Interviewer: The target is PrtN, the pyocin activator protein of Pseudomonas. What is its site like?

Designer: It is a mostly helical surface with an adjoining loop, rich in charged and polar side chains. Every structure and every effect on binding here is computed, not measured.

Interviewer: The target sequence is: MQEHIEIETLASELEDDLVDRYGLMLGSTALWRELGYASHEAFRKAKQRGRIEVPLFDVPNRRGSFALSKEVATWIAKQRFAPAKQADAMQKEAH

The starting minibinder, 90 residues long, is: SLEYYRYRYREFKKALPTMENKKDNALNFLFELYEEVGSEGDAASLEFAAFVLRQALEFAEPGSREEVKSDLYEVLDELEKARREEAAAQ

Co-folded model of the target and the binder:
């Protein structure tokens, strides 16, 4: 199936865009917005429940979670082409 | 600087009565402010971070209040450590 090639192409384009705008990693408001959450609270609930599929890490003496721009880009690209598994609970936080 | 964070909070308070989607937008602002000011590390900033989290509790859904309280307790613990370190540096 050629979806793998399309995913890698899109992920590369998205990574370039994210790196240009934010640098090598995302945190705070940029992170949850780029992951498609409707609010900071929705993101925090999803994190508490272990629903965040992108690897998150802490930075010493910094609050909030961080993720690599590359890994966020890859995750978005995968969601674009292969939604066979439902988006996790983060997409259910509508108000 | 702390004065900048205090200024942002005052502007938020002025905007609050007419804010659209008040609950969500207030929480988005308060969590962002907490994360920024709480990362400064000094006692005055941590004290303000704790104040901001107390304000966020008023808007948080019941299901997320426990996590906000947990964050508040952590900040208060860090605040006590920062106060001791700053006093020792005098």
């Amino acid at each position: 199936m050629q979806e793998h090639i399309e995913i890698e192409t899109l992920a590369s384009e998205l990574e370039d865009d994210l790196v240009d705008r934010y640098g090598l990693m995302l945190g705070s408001t940029a992170l949850w917005r780029e992951l498609g959450y409707a609010s900071h609270e929705a993101f925090r609930k999803a994190k508490q429940r272990g629903r965040i599929e992108v690897p998150l890490f802490d930075v010493p003496n910094r609050r909030g979670s961080f993720a690599l721009s590359k890994e966020v880009a890859t995750w978005i690209a995968k969601q674009r082409f292969a939604p066979a598994k439902q988006a996790d609970a983060m997409q259910k936080e509508a108000h | 600087s702390l004065e900048y964070y205090r200024y942002r909070y005052r502007e938020f308070k002025k905007a609050l009565p007419t804010m659209e989607n008040k609950k969500d937008n207030a929480l988005n602002f308060l969590f962002e402010l907490y994360e920024e000011v709480g990362s400064e590390g000094d006692a005055a900033s941590l004290e303000f971070a704790a104040f901001v989290l107390r304000q966020a509790l008023e808007f948080a859904e019941p299901g997320s209040r426990e996590e906000v309280k947990s964050d508040l307790y952590e900040v208060l613990d860090e605040l006590e450590k920062a106060r001791r370190e700053e006093a020792a540096a005098q």

What does Asn28Ile do to the binder?

Designer: Asn28, in helix 2, rests against target Trp32 and Ser39 and hydrogen-bonds to the backbone of target His40. The calculation strongly disfavors the substitution and yields no reliable complex. Isoleucine's side chain cannot make that hydrogen bond, which may explain the loss.

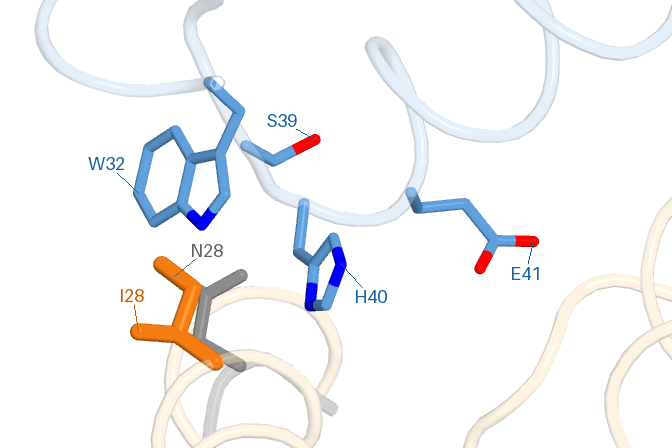
Asn28Ile, with the old side chain gray, the new one orange, and target Trp32, Ser39, His40 and Glu41 blue. The close-ups each come from a single predicted structure, whose polar contacts are dashed; the text counts only contacts that most of the models share.

Interviewer: And Phe31Gln, on the same helix?

Designer: The binder's ring lies against target His40, Glu41 and Arg44. Glutamine is heavily disfavored, and the binder's placement becomes uncertain. Even charged residues have nonpolar stretches, which a broad ring probably covers better than an amide.

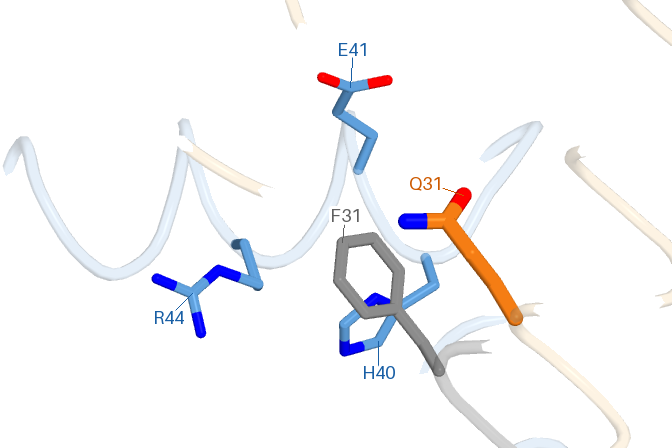
Phe31Gln beside target His40, Glu41 and Arg44.

Interviewer: What about Val75Tyr?

Designer: Val75, in binder helix 4, only grazes target Arg63. This candidate falls far below the running best, still the starting design. No dependable contacts emerge, though tyrosine may simply be too bulky here.

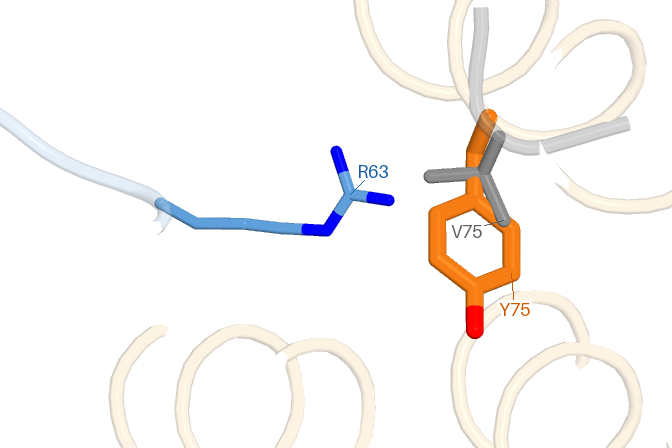
Val75Tyr, overlaid on the earlier pose, near target Arg63.

Interviewer: How does Ser39Gln+Asp71Ala fare?

Designer: Binder Ser39, in helix 2, touches target Arg62 and hydrogen-bonds to the Arg63 backbone, while Asp71, in helix 4, forms a salt bridge with target Arg44. The pair is strongly disfavored, with no trustworthy arrangement. Crowding at the target loop, the lost charge pairing, or both could be responsible.

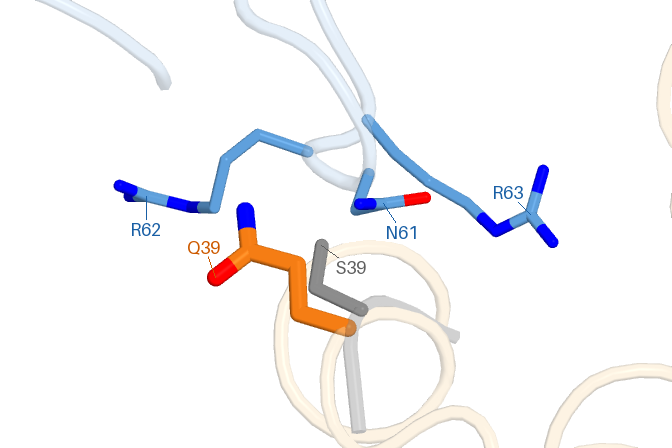
Ser39Gln, overlaid on the earlier pose, with target Asn61, Arg62 and Arg63.

Interviewer: And Phe31Asn+Glu61Tyr?

Designer: Along with the ring covering target His40, Glu41 and Arg44, this replaces Glu61, a binder loop residue whose backbone hydrogen-bonds to target Glu41 despite their like charges. The calculation disfavors it by a wide margin and cannot place the binder reliably. Losing the ring may be enough, judging by Phe31Gln.

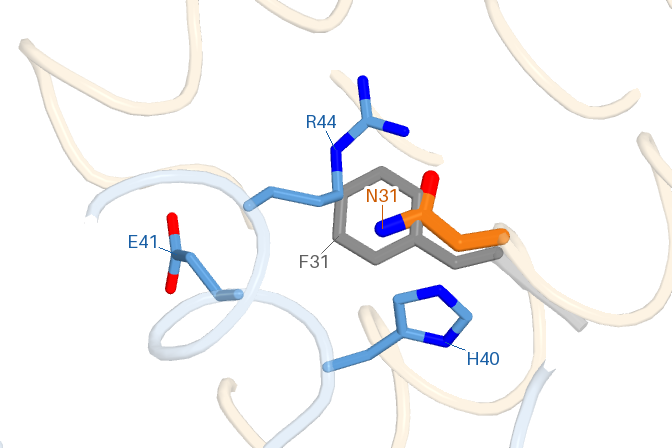
Phe31Asn, overlaid on the earlier pose, with target His40, Glu41 and Arg44.

Interviewer: What if it is Phe31Asn+Glu61Leu?

Designer: The same contacts are at stake, and this candidate is also heavily disfavored, its position unresolved. Neither tyrosine nor leucine makes up for the shared asparagine, although their own effects cannot be separated from it.

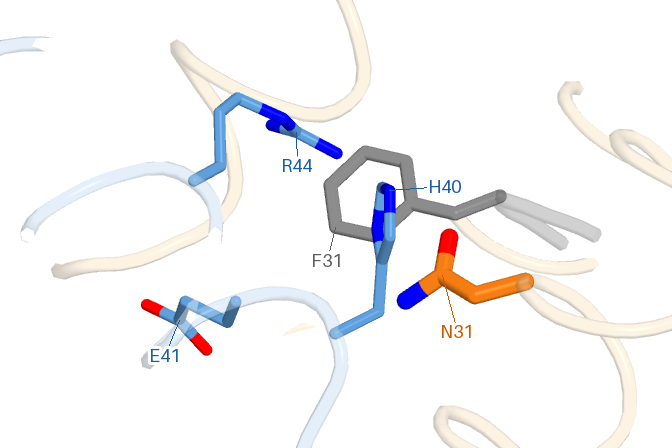
Phe31Asn near target His40, Glu41 and Arg44.

Interviewer: What happens with Asn28Asp?

Designer: This exchanges the amide that meets target Trp32, Ser39 and the His40 backbone for a similarly shaped carboxylate. It is plainly disfavored, though less than isoleucine. The complex is again uncertain, but I infer that shape helps and that donating a hydrogen bond, which aspartate cannot do, matters too.

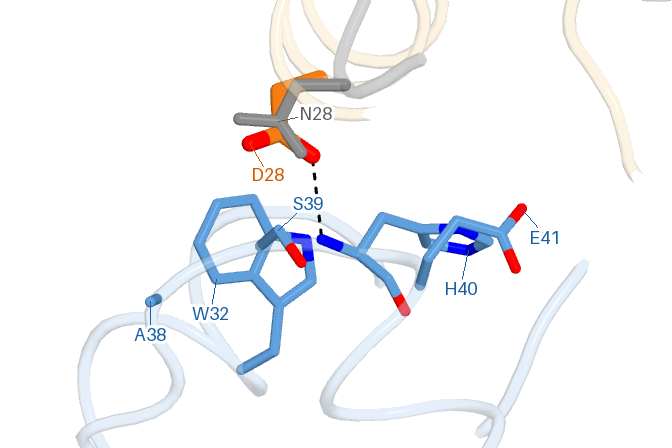
Asn28Asp among target Trp32, Ala38, Ser39, His40 and Glu41.

Interviewer: And Asn28Arg+Phe31Arg?

Designer: Together, the original residues span the target patch around Trp32, His40 and Arg44. The calculation strongly disfavors replacing them and settles on no clear complex. Long, positive side chains may fit poorly or repel target Arg44, but neither substitution can be blamed individually.

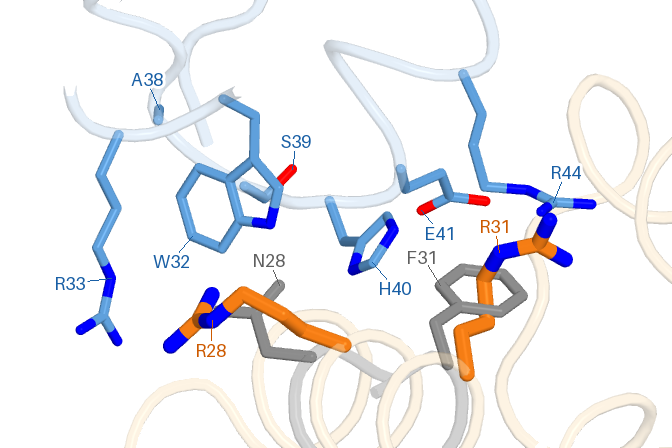
Asn28Arg+Phe31Arg, overlaid on the earlier pose, with target residues including Trp32, His40, Glu41 and Arg44.

Interviewer: What about Gly41Gln+Glu61Asp?

Designer: Both sit in binder loops. Gly41 has no consistent partner, and Glu61 leans on target Glu41. This candidate is strongly favored and becomes the running best. Gln41 now reaches target Asn61, while Asp61 keeps the backbone hydrogen bond, remains near target Glu41's like charge, and adds a salt bridge to target Lys45.

Elsewhere, binder Lys23 pairs with target Glu41 and binder Asp24 meets target Ser39, while binder Ser39 loses touch with target Arg62. Better charge pairing and wider loop coverage may both help, so the credit belongs to the pair.

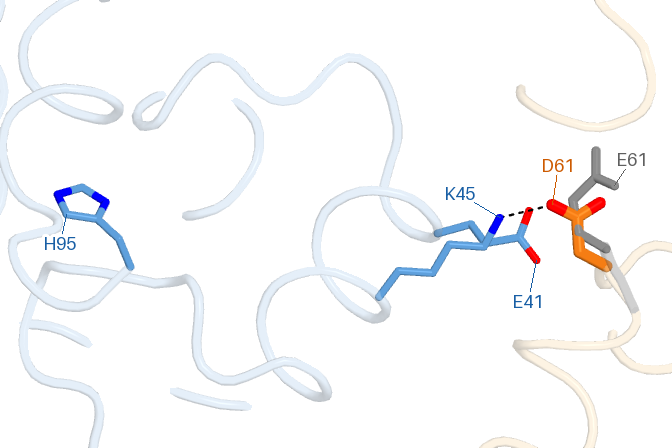
Glu61Asp with target Glu41, Lys45 and His95.

Interviewer: On that background, what does Glu67Gln do?

Designer: Glu67, in binder helix 4, sits against target Gln48. The calculation favors glutamine, and it is carried forward. Gln67 only brushes target Arg44 and Gln48, and binder Glu35 loses its hydrogen bonds to target Ser28 and His40, so the contacts do not explain the gain.

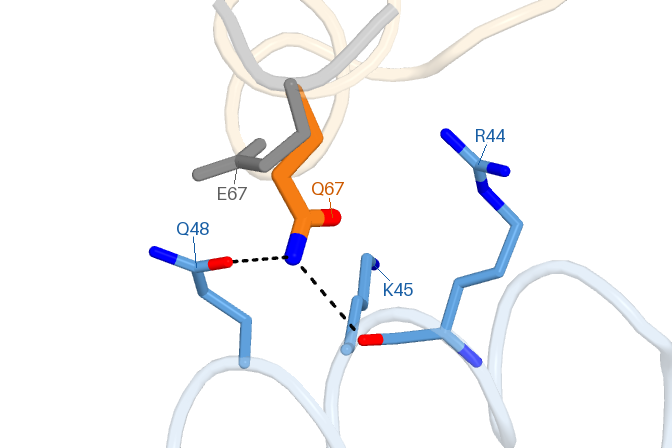
Glu67Gln near target Arg44, Lys45 and Gln48.

Interviewer: How does Phe31Gln fare in this running best?

Designer: The ring still covers target His40, Glu41 and Arg44. Its replacement is again heavily disfavored, leaving no credible placement. The accumulated substitutions apparently cannot stand in for that packing.

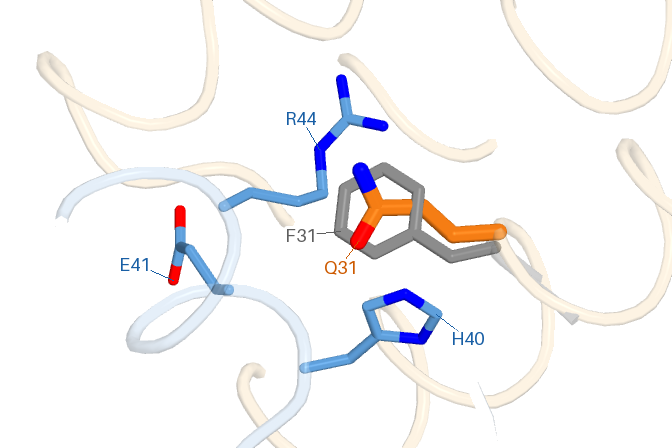
Phe31Gln, overlaid on the earlier pose, beside target His40, Glu41 and Arg44.

Interviewer: And Gln67Tyr?

Designer: Binder Gln67 has just its light contact with target Arg44 and Gln48. The calculation is about indifferent, so glutamine stays. Tyrosine settles against target Gln48, binder Glu35 regains its hydrogen bonds, and binder Glu32 goes from touching target Thr29 to hydrogen-bonding with it. Extra hydrogen bonds evidently need not improve predicted binding.

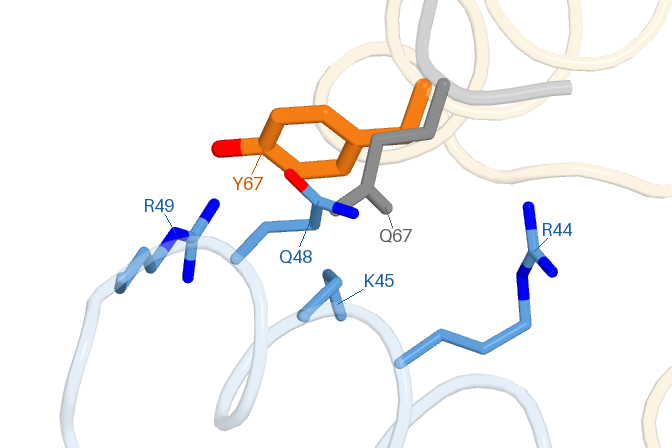
Gln67Tyr with target Arg44, Lys45, Gln48 and Arg49.

Interviewer: What about Phe31His?

Designer: This offers target His40, Glu41 and Arg44 a different ring in place of phenylalanine's. It is strongly disfavored, with no reliable contacts to describe. Histidine is smaller and more polar, suggesting that aromatic character alone is insufficient.

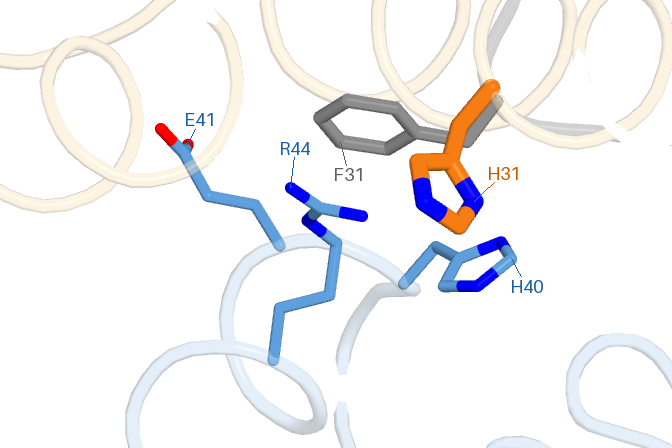
Phe31His, overlaid on the earlier pose, near target His40, Glu41 and Arg44.

Interviewer: And Glu78Asp?

Designer: Glu78, in binder helix 4, forms a salt bridge with target Arg63. Aspartate is favored by the calculation and joins the running best. The bridge persists, while binder Ser64 loses contact with target Lys45. A shorter side chain might give up less freedom in pairing, but the contacts show no clear cause.

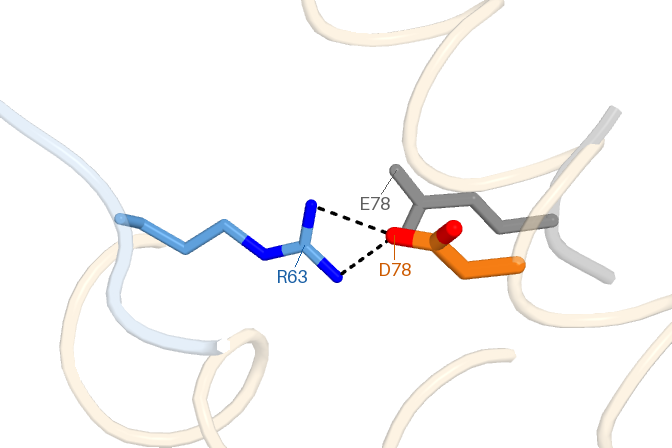
Glu78Asp beside target Arg63.

Interviewer: What does Gln41Phe+Asp71Ser do?

Designer: Binder Gln41 touches target Asn61, and binder Asp71 pairs with target Arg44. This candidate is disfavored by a large margin, and its arrangement is uncertain. Both candidates that remove Asp71 fare badly, which points toward that salt bridge, although neither isolates it.

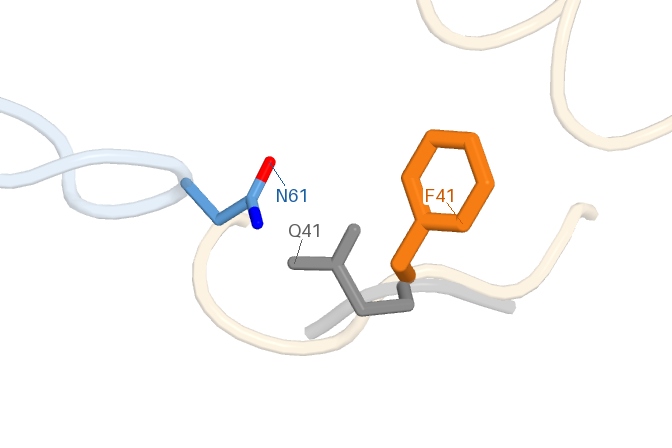
Gln41Phe, overlaid on the earlier pose, near target Asn61.

Interviewer: And Gly63Lys?

Designer: Gly63, in binder helix 4, scarcely reaches target Gln48. The calculation disfavors lysine, so the running best stands. The new positive charge lies near target Arg49, making repulsion a plausible reason.

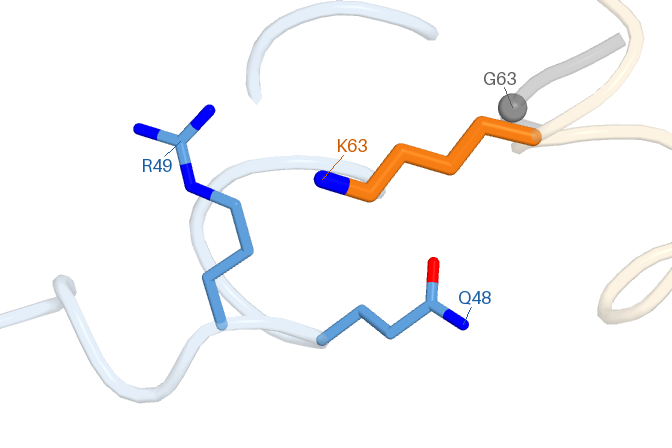
Gly63Lys with target Gln48 and Arg49.

Interviewer: Which design is best overall?

Designer: The one carrying Gly41Gln+Glu61Asp+Glu67Gln+Glu78Asp. It is strongly favored over the start, and its interface is predicted with confidence.

Its sequence is: SLEYYRYRYREFKKALPTMENKKDNALNFLFELYEEVGSEQDAASLEFAAFVLRQALEFADPGSREQVKSDLYEVLDDLEKARREEAAAQ

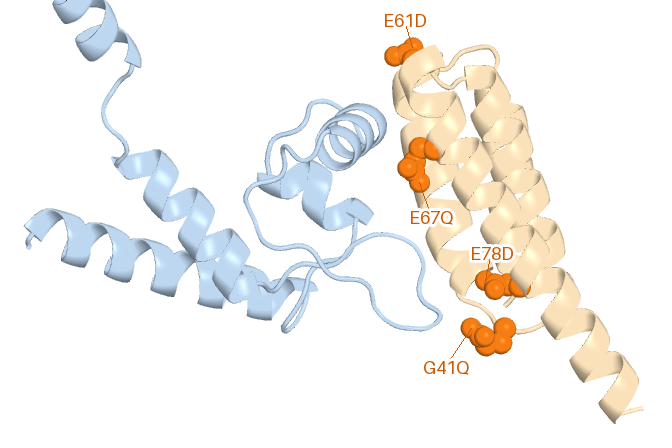
The whole final complex, with the target pale blue, the binder pale orange, and side chains that differ from the start as orange spheres.

Interviewer: So what does this target want from a binder?

Designer: The predictions favor a helix 2 with Phe31's nonpolar ring across target His40, Glu41 and Arg44, and Asn28's compact amide at target Trp32 and the His40 backbone. Around these, they favor acids facing the target's positive charges: binder Asp61 toward Lys45, Asp71 toward Arg44, and Asp78 toward Arg63. Of those aspartates, only Asp78 has its effect isolated.

The favored design also meets the target loop with its own small Ser39 and polar Gln41, though that evidence comes from paired substitutions. At binder position 67, neutral glutamine is preferred to glutamate, and tyrosine does about as well as glutamine.

The predictions argue against polar replacements for the binder's Phe31, isoleucine or aspartate at position 28, a bulky tyrosine at 75, and a positive charge at 63, close to target Arg49.